Client: The target is nitrogen fixation protein NifU, possibly just one domain of it.
Target sequence: MDMYAETILEHYRHPHNHGKLAGNVEHRESNPLCGDVITIYLMIENNKVKDVKFVGKGCAISQAATSLLTDEIKGKSLDEIKNLDKQFALELLGVEISAARMKCALLGIKALKLTVYDYLTRQDKTLKEKEFEVEDA
Starting minibinder sequence: SSESIRQQAREFQEQQRINERLADQSLERGKITEEKRREFHIMATEDLIRDIKNLIKRAEKEGDEELVEELKGVLRRAEKRLEELEAQQ

Structure prediction before any mutation:
């Protein structure tokens, strides 16, 4: 709680894992209501995230949330990422999020899960029939 | 709808206040400096300004001139707040 303001500010001003990555999958997601945009780049190896980068623009909440998220997912399996929920992303921020900001706060995790889904779809066509949906705020 | 736009404007304003309170509490507890609290207040106010501008565009598309003027009032107050924050050195 009491460290979150500094953490949000640092991740907004100096985002971690920022940039493009010559990985094996990428996905761009936007929030049409406010124009926030995030592109996630992944290098997936042995069903785990070996490396992650992102680029984007938007409000401080969406950019900081994505920067925080990218620190947390390195080394995670794709199954672990599919099972992340919105509470995980909100706890990283630690600030109370109003309904109007909810889509901003969740844009990065939505983009991340869609990036994983895109990868899995390319590797195995049967996976396109899974009912595992990205939560939309 | 015009009512949805008004509700979103209220929620954006509330989020800006929540963010400022977080930074104020962090300063009171000795967890950040006054300069970092100020930077956080600026960040929160800039987000509000950006979103109110987008709501004004949506209100203009609805043709609701009264709502447009109401939102411009919110925008002017936020811009004044930002100016005050930027003048604090």
């Amino acid at each position: 709680m009491d460290m979150y303001a500094e953490t949000i500010l640092e991740h907004y001003r100096h985002p971690h894992n920022h940039g493009k990555l010559a990985g094996n999958v990428e996905h761009r997601e936007s929030n049409p209501l406010c124009g926030d945009v995030i592109t996630i780049y992944l290098m997936i190896e042995n069903n785990k995230v070996k490396d992650v980068k992102f680029v984007g623009k938007g409000c401080a909440i969406s950019q900081a949330a994505t920067s925080l998220l990218t620190d947390e997912i390195k080394g995670k399996s794709l199954d672990e990422i599919k099972n992340l929920d919105k509470q995980f992303a909100l706890e990283l921020l630690g600030v109370e999020i109003s309904a109007a900001r909810m889509k901003c706060a969740l844009l990065g995790i939505k983009a991340l899960k869609l990036t994983v889904y895109d990868y899995l779809t390319r590797q195995d066509k049967t996976l396109k029939e899974k009912e595992f949906e990205v939560e939309d705020a | 709808s015009s009512e949805s736009i008004r509700q979103q404007a209220r929620e954006f304003q509330e989020q800006q206040r929540i963010n400022e309170r977080l930074a104020d509490q962090s300063l009171e507890r000795g967890k950040i400096t006054e300069e970092k609290r100020r930077e956080f207040h600026i960040m929160a106010t800039e987000d509000l300004i950006r979103d109110i501008k987008n709501l004004i565009k949506r209100a203009e598309k609805e043709g609701d001139e009264e709502l447009v003027e109401e939102l411009k009032g919110v925008l002017r107050r936020a811009e004044k707040r930002l100016e005050e924050l930027e003048a604090q050195q």

Consultant: Every structure and every binding call discussed here is computed; nothing has been measured, so whether any of these designs really binds is unknown.

Client: What verdict would you give Leu22→Ala for binding the target? Leu22 sits in helix 1 and packs against the target's Tyr4, Ala5 and Val95.

Consultant: Unfavourable; predicted binding goes down, and the parent sequence stays as it is. The model gives no reliable placement for Ala22, so its contacts can't be read. The likely reason is size: alanine has too little nonpolar surface to replace what leucine offers those three residues.

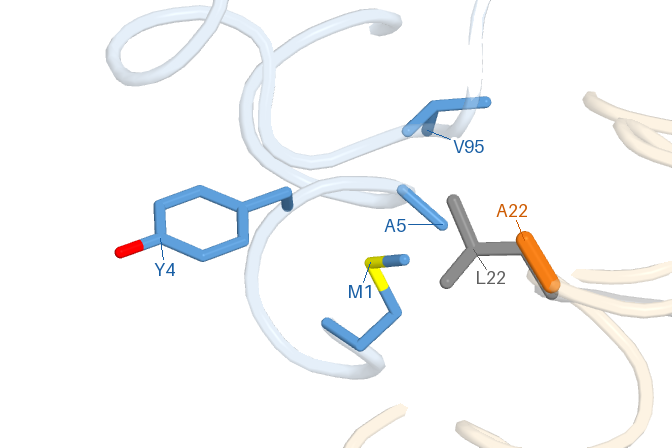
Leu22→Ala, with the old side chain in gray, the new one in orange and the target's Met1, Tyr4, Ala5 and Val95 in blue. In every panel, a dashed line is a polar contact in that particular model; only those that persist from model to model count as bonds in the text.

Client: Can the Gln15→Val variant out-bind the parent sequence? Gln15, also in helix 1, packs on the target's Ile61, Ser98 and Arg101. Its side chain hydrogen-bonds to the backbone of Glu96 and Ser98, and to the side chain of Ser98.

Consultant: No, it is predicted to fall short, so Gln15 stays. Again the model offers no dependable pose. Valine's side chain cannot hydrogen-bond, so the loss of those polar links probably explains the drop.

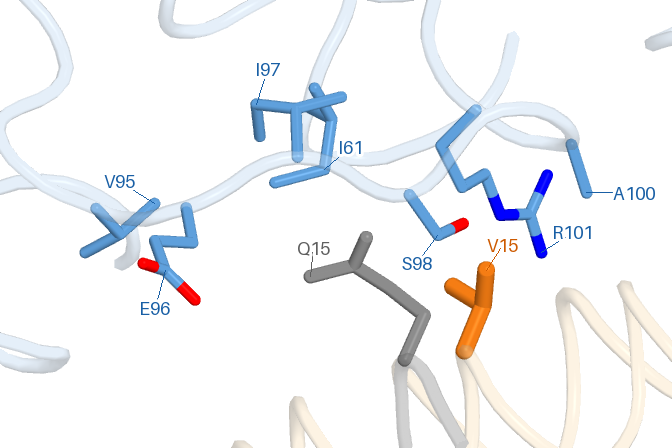
Gln15→Val beside the target's Ile61, Val95, Glu96, Ile97, Ser98, Ala100 and Arg101.

Client: My supervisor wants this one checked: is the Ile32→Leu version a better binder than the parent sequence? Ile32 lies in the loop between the helices and packs on the target's Glu6.

Consultant: Yes, it's the better binder by prediction, and Leu32 joins the parent sequence. Leu32 still packs on Glu6, while the binder's Lys36 now also packs on the target's Leu9. The two side chains are equally greasy, so the gain may come from leucine's different shape, though the contacts only hint at that.

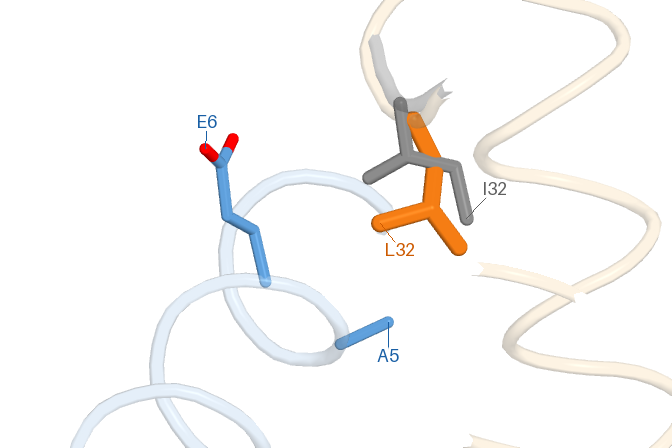
Ile32→Leu beside the target's Ala5 and Glu6.

Client: How would binding shift if the binder took on Gln8→Asn? Gln8 is near the start of helix 1 and only grazes the target's Leu33 and Ala100.

Consultant: It would probably strengthen, so Asn8 is carried forward. Asn8 makes firmer contact with Leu33, although it no longer reaches Ala100. Asparagine keeps the same polar group on a shorter side chain, which may suit this spot better.

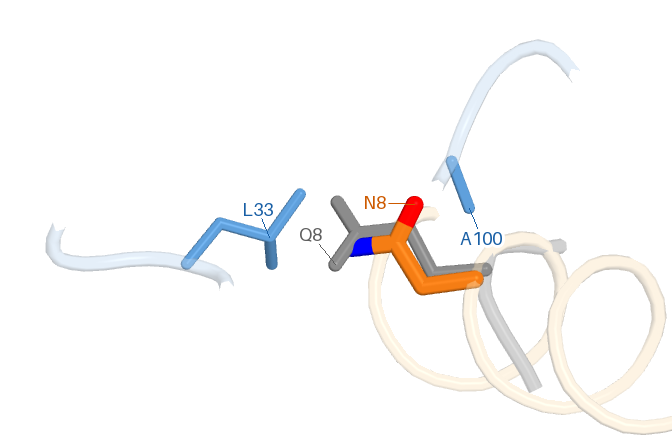
Gln8→Asn beside the target's Leu33 and Ala100.

Client: What verdict for a triple candidate, Ile18→Gln + Asn54→Asp + Leu55→Ile? Ile18, in helix 1, packs on the target's Glu96. In helix 2, Asn54 lightly touches Leu33, Cys34 and Gly35, and Leu55 has no steady target contact.

Consultant: Strongly unfavourable; predicted binding drops a long way, and none of the three is kept. Gln18 barely meets Glu96, Asp54 retains only a faint touch on Cys34, and Ile55 still contacts nothing steadily. Elsewhere, Phe12 loses Leu33, Gln15 loses Ile61, and Asp47 loses its backbone hydrogen bond to Arg101. Swapping a greasy residue for a polar one at 18 may contribute, but the mutations came together and the blame can't be divided.

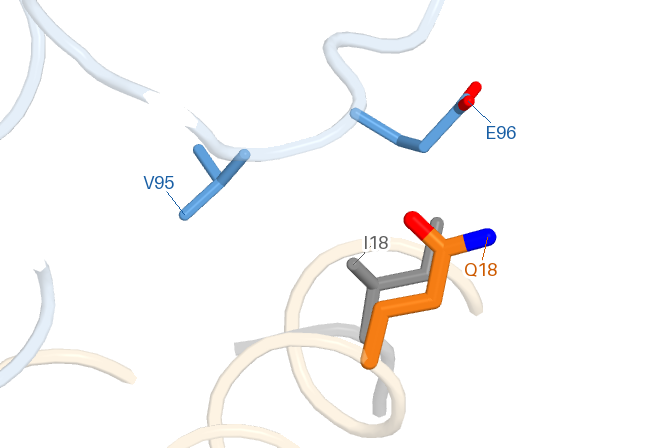
Ile18→Gln, one of three mutations in this candidate, beside the target's Val95 and Glu96.

Client: Can the Ser26→Lys variant out-bind the parent sequence? Ser26 is in helix 1, and its side chain hydrogen-bonds to the backbone of the target's Asp2.

Consultant: No, it falls far short in the predictions, and Ser26 remains. No trustworthy pose comes back for Lys26. A positive charge near Asp2 might sound helpful, so the likelier problem is bulk: lysine is much larger than serine.

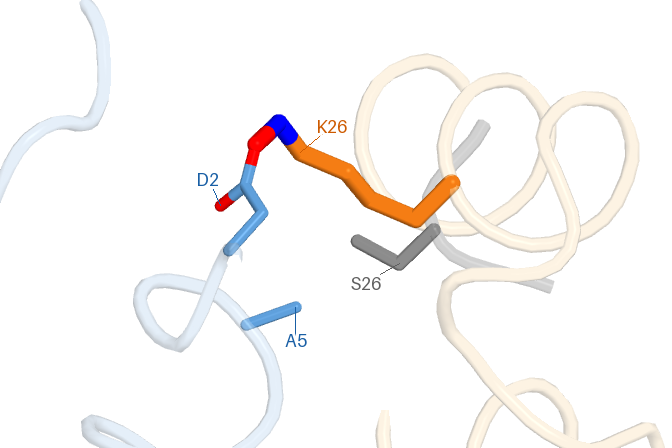
Ser26→Lys beside the target's Asp2 and Ala5.

Client: Another for my supervisor: is the Leu55→Met version the better binder? Leu55, in helix 2, has no steady contact with the target.

Consultant: No, they're predicted to be on par, and the parent sequence keeps Leu55. Met55 only brushes Leu33. One nonpolar side chain replaces another at a spot that hardly meets the target, so little change is unsurprising.

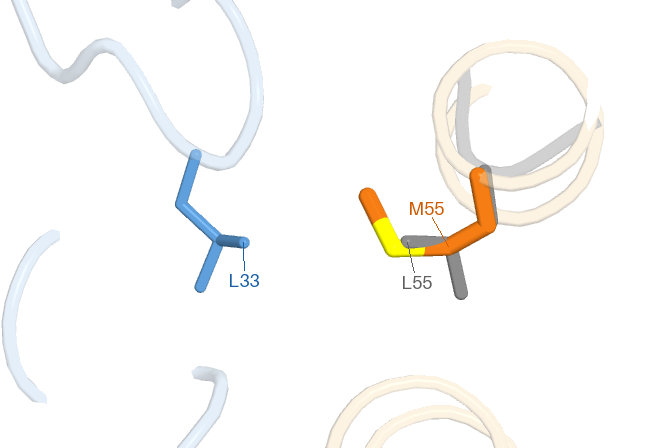
Leu55→Met beside the target's Leu33.

Client: How would binding shift with Glu39→Gln? Glu39 is in helix 2 and, in the current parent sequence, packs on the target's Leu9.

Consultant: It would probably not shift, and Glu39 stays. Gln39 still packs on Leu9, and the binder's Lys36 picks up packing on Glu6. The two side chains are similar in size, so the contact survives; the negative charge seems to matter little here.

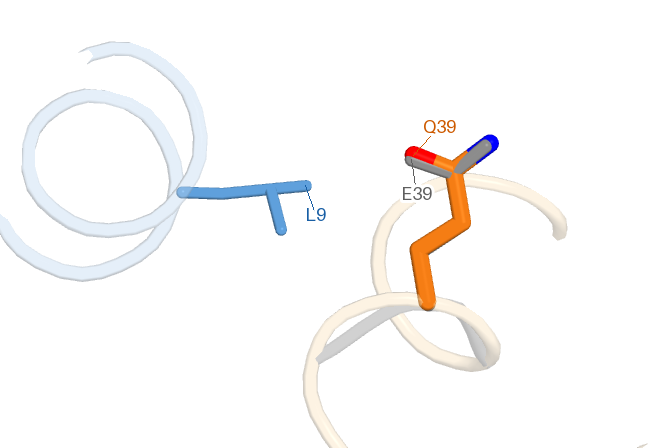
Glu39→Gln beside the target's Leu9.

Client: What verdict for Arg58→Lys? Arg58 is further along helix 2 and lightly touches the target's Leu33.

Consultant: Neutral; predicted binding is flat, so Arg58 is retained. Lys58 makes only faint contact, with Pro32 and Leu33. Both residues are long and positively charged, which probably makes them interchangeable here.

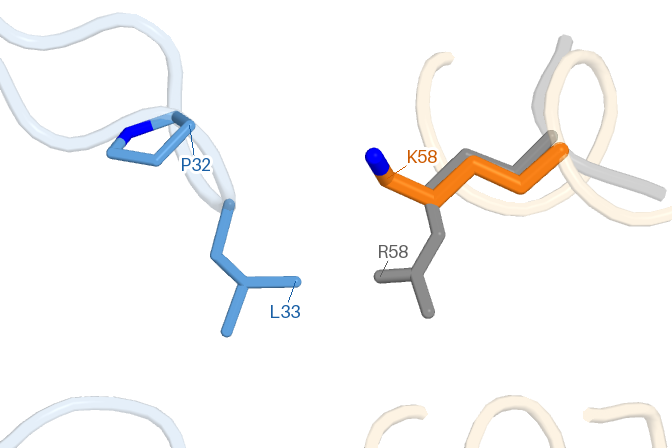
Arg58→Lys beside the target's Pro32 and Leu33.

Client: Can the Phe40→Trp variant out-bind the parent sequence? Phe40, in helix 2, packs on the target's Ala5 and Ile8.

Consultant: No, it is predicted to fall far short, and Phe40 stays. The model can't place Trp40 with confidence. Both side chains are aromatic, so the likely trouble is tryptophan's extra size.

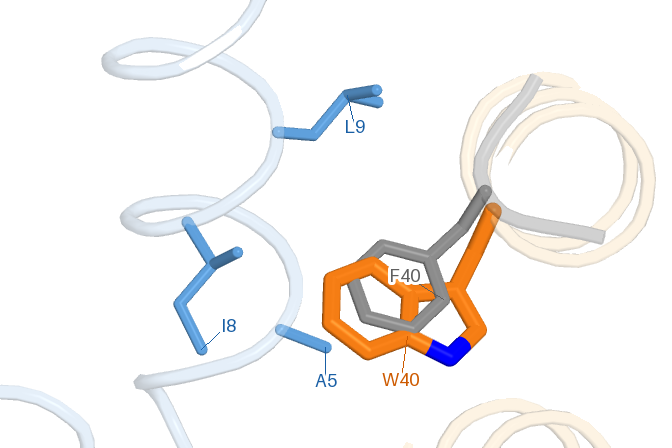
Phe40→Trp beside the target's Ala5, Ile8 and Leu9.

Client: Back to the loop: is the Leu32→His version a better binder than the parent sequence? Leu32 packs on the target's Glu6.

Consultant: No, it's a much poorer binder by prediction, so Leu32 is kept. His32 has no reliable pose. Histidine is more polar than leucine or the original isoleucine, so this position probably needs a greasy side chain.

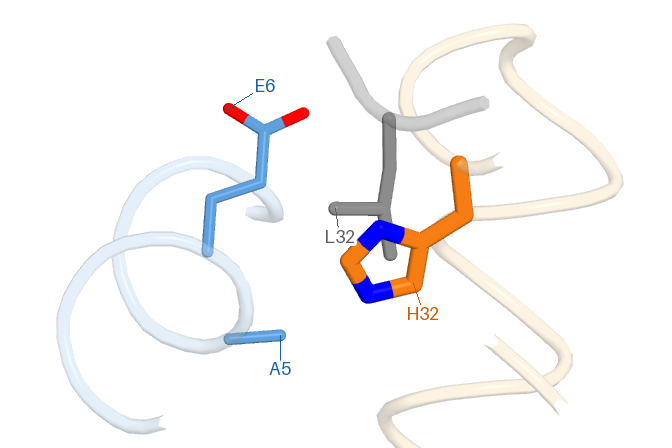
Leu32→His beside the target's Ala5 and Glu6.

Client: How would binding shift with Arg29→Phe? Arg29, near the end of helix 1, packs on the target's Asp2 and forms a salt bridge with it.

Consultant: It would likely weaken severely, and Arg29 remains. Phe29 makes no steady contact with the target. Phenylalanine has no charge with which to pair Asp2, and that is the probable cause.

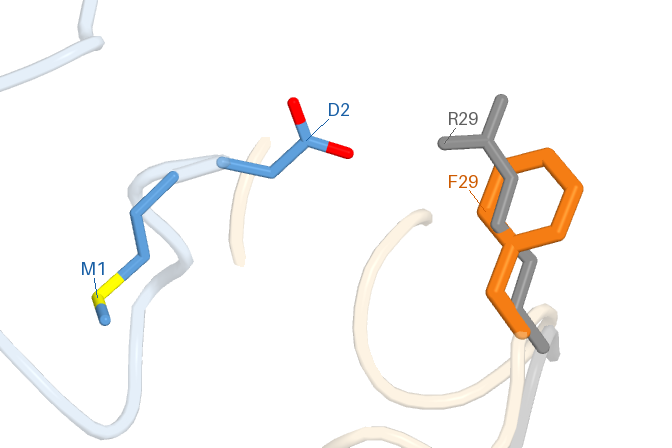
Arg29→Phe beside the target's Met1 and Asp2.

Client: What verdict for Glu11→Gly? Glu11 is in helix 1, packs on the target's Ala100, and hydrogen-bonds through its side chain to that residue's backbone.

Consultant: Favourable; predicted binding goes up, and Gly11 enters the parent sequence. The Ala100 contacts give way to a hydrogen bond from the binder's own backbone at Gly11 to Ser98. With no side chain in the way, the backbone may come closer to the target. Glycine usually loosens helices, so this is a local result rather than a general rule.

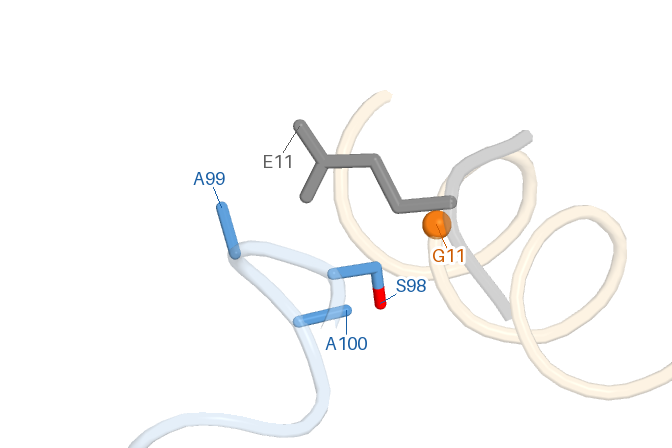
Glu11→Gly beside the target's Ser98, Ala99 and Ala100.

Client: Can the Gln25→Arg variant out-bind the parent sequence? Gln25 is in helix 1, without steady target contact.

Consultant: No, it ties in the predictions, and Gln25 stays for now. Arg25 makes no steady contact either, which fits a flat result.

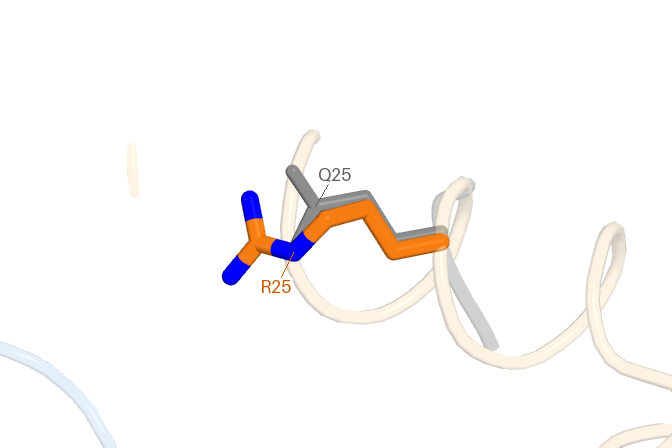
Gln25→Arg, with no target residue close enough to be drawn.

Client: Is the Asp47→Glu version the better binder? Asp47, in helix 2, packs on the target's Cys59, its side chain hydrogen-bonds to the backbone of Ala60, and its own backbone hydrogen-bonds to Arg101.

Consultant: No, it's predicted to be a poorer binder, so Asp47 is kept. Glu47 holds on to Cys59 and Ala60 but loses the backbone link to Arg101. The charge is unchanged, so glutamate's extra length is the likely culprit.

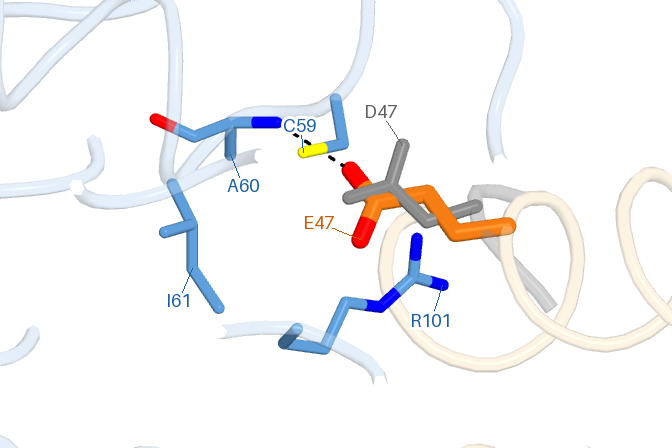
Asp47→Glu beside the target's Cys59, Ala60, Ile61 and Arg101.

Client: How would binding shift with Ser26→Tyr? In the current parent sequence, Ser26 only skims the target's Asp2 and Ala5.

Consultant: It would likely weaken by a wide margin, and Ser26 stays. Tyr26 actually packs on Asp2 and Ala5, Met43 gains Ile8, and Asp47 gains packing on Ala60. But Leu22 loses Ala5, and Lys36 loses its salt bridge with Glu6. As with lysine, a large side chain here probably disturbs its surroundings.

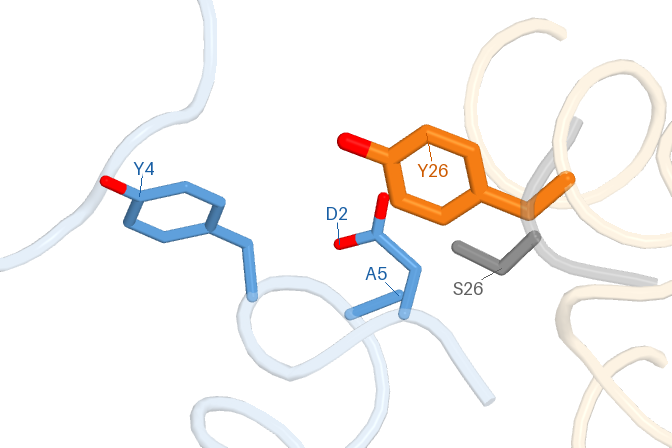
Ser26→Tyr beside the target's Asp2, Tyr4 and Ala5.

Client: What verdict for Asn19→Leu + Gln25→Arg + Lys31→Phe? In helix 1, Asn19 grazes the target's Ile61 and Val95, and Gln25 touches nothing steadily. Lys31, in the loop, lightly touches Asp2 and Glu6.

Consultant: Favourable; predicted binding rises, and all three are carried forward. Leu19 packs on Val95, Phe31 packs on Met1, Asp2 and Met3, and Gln15 gains Ile97. Arg25 still has no steady contact and was flat when tried alone. The added nonpolar surface at 19 and 31 is therefore the likelier source, but no candidate separates those two.

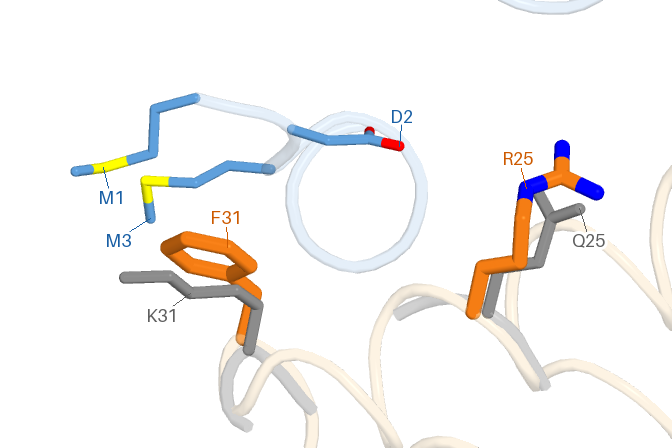
Lys31→Phe and Gln25→Arg, from the triple candidate, beside the target's Met1, Asp2 and Met3.

Client: Which design is best overall?

Consultant: This last one, predicted to bind far better than the starting sequence. It carries Asn8, Gly11, Leu19, Arg25, Phe31 and Leu32.
Final binder sequence: SSESIRQNARGFQEQQRILERLADRSLERGFLTEEKRREFHIMATEDLIRDIKNLIKRAEKEGDEELVEELKGVLRRAEKRLEELEAQQ

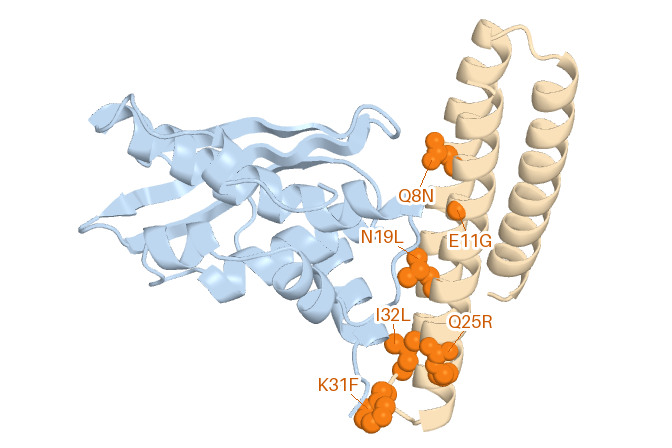
The whole final complex, with the target in pale blue, the binder in pale orange and the side chains that differ from the start as orange spheres.

Client: So what does this target want from a binder?

Consultant: The predictions favor a greasy core flanked by precise polar contacts. Leucine at 22 and phenylalanine at 40 serve the nonpolar patch around Tyr4, Ala5, Ile8, Leu9 and Val95; trimming the first or enlarging the second is predicted to hurt. Position 32 favors leucine over isoleucine, and histidine is to be avoided. Leucine at 19 and phenylalanine at 31 look useful, though they were only tested together. Keeping isoleucine at 18 seems prudent, but its replacement was never tested alone.

Among the polar positions, Gln15 should keep its hydrogen bonds to Glu96 and Ser98, Arg29 its charge pairing with Asp2, and Asp47 its exact length beside Cys59, Ala60 and Arg101. Position 26 wants something small: both lysine and tyrosine are predicted to do serious harm, even though tyrosine gains contacts. Glycine at 11 and asparagine at 8 are favored over the longer originals. Positions 25, 39, 55 and 58 tolerated the single swaps tried, so they offer some freedom but little expected gain.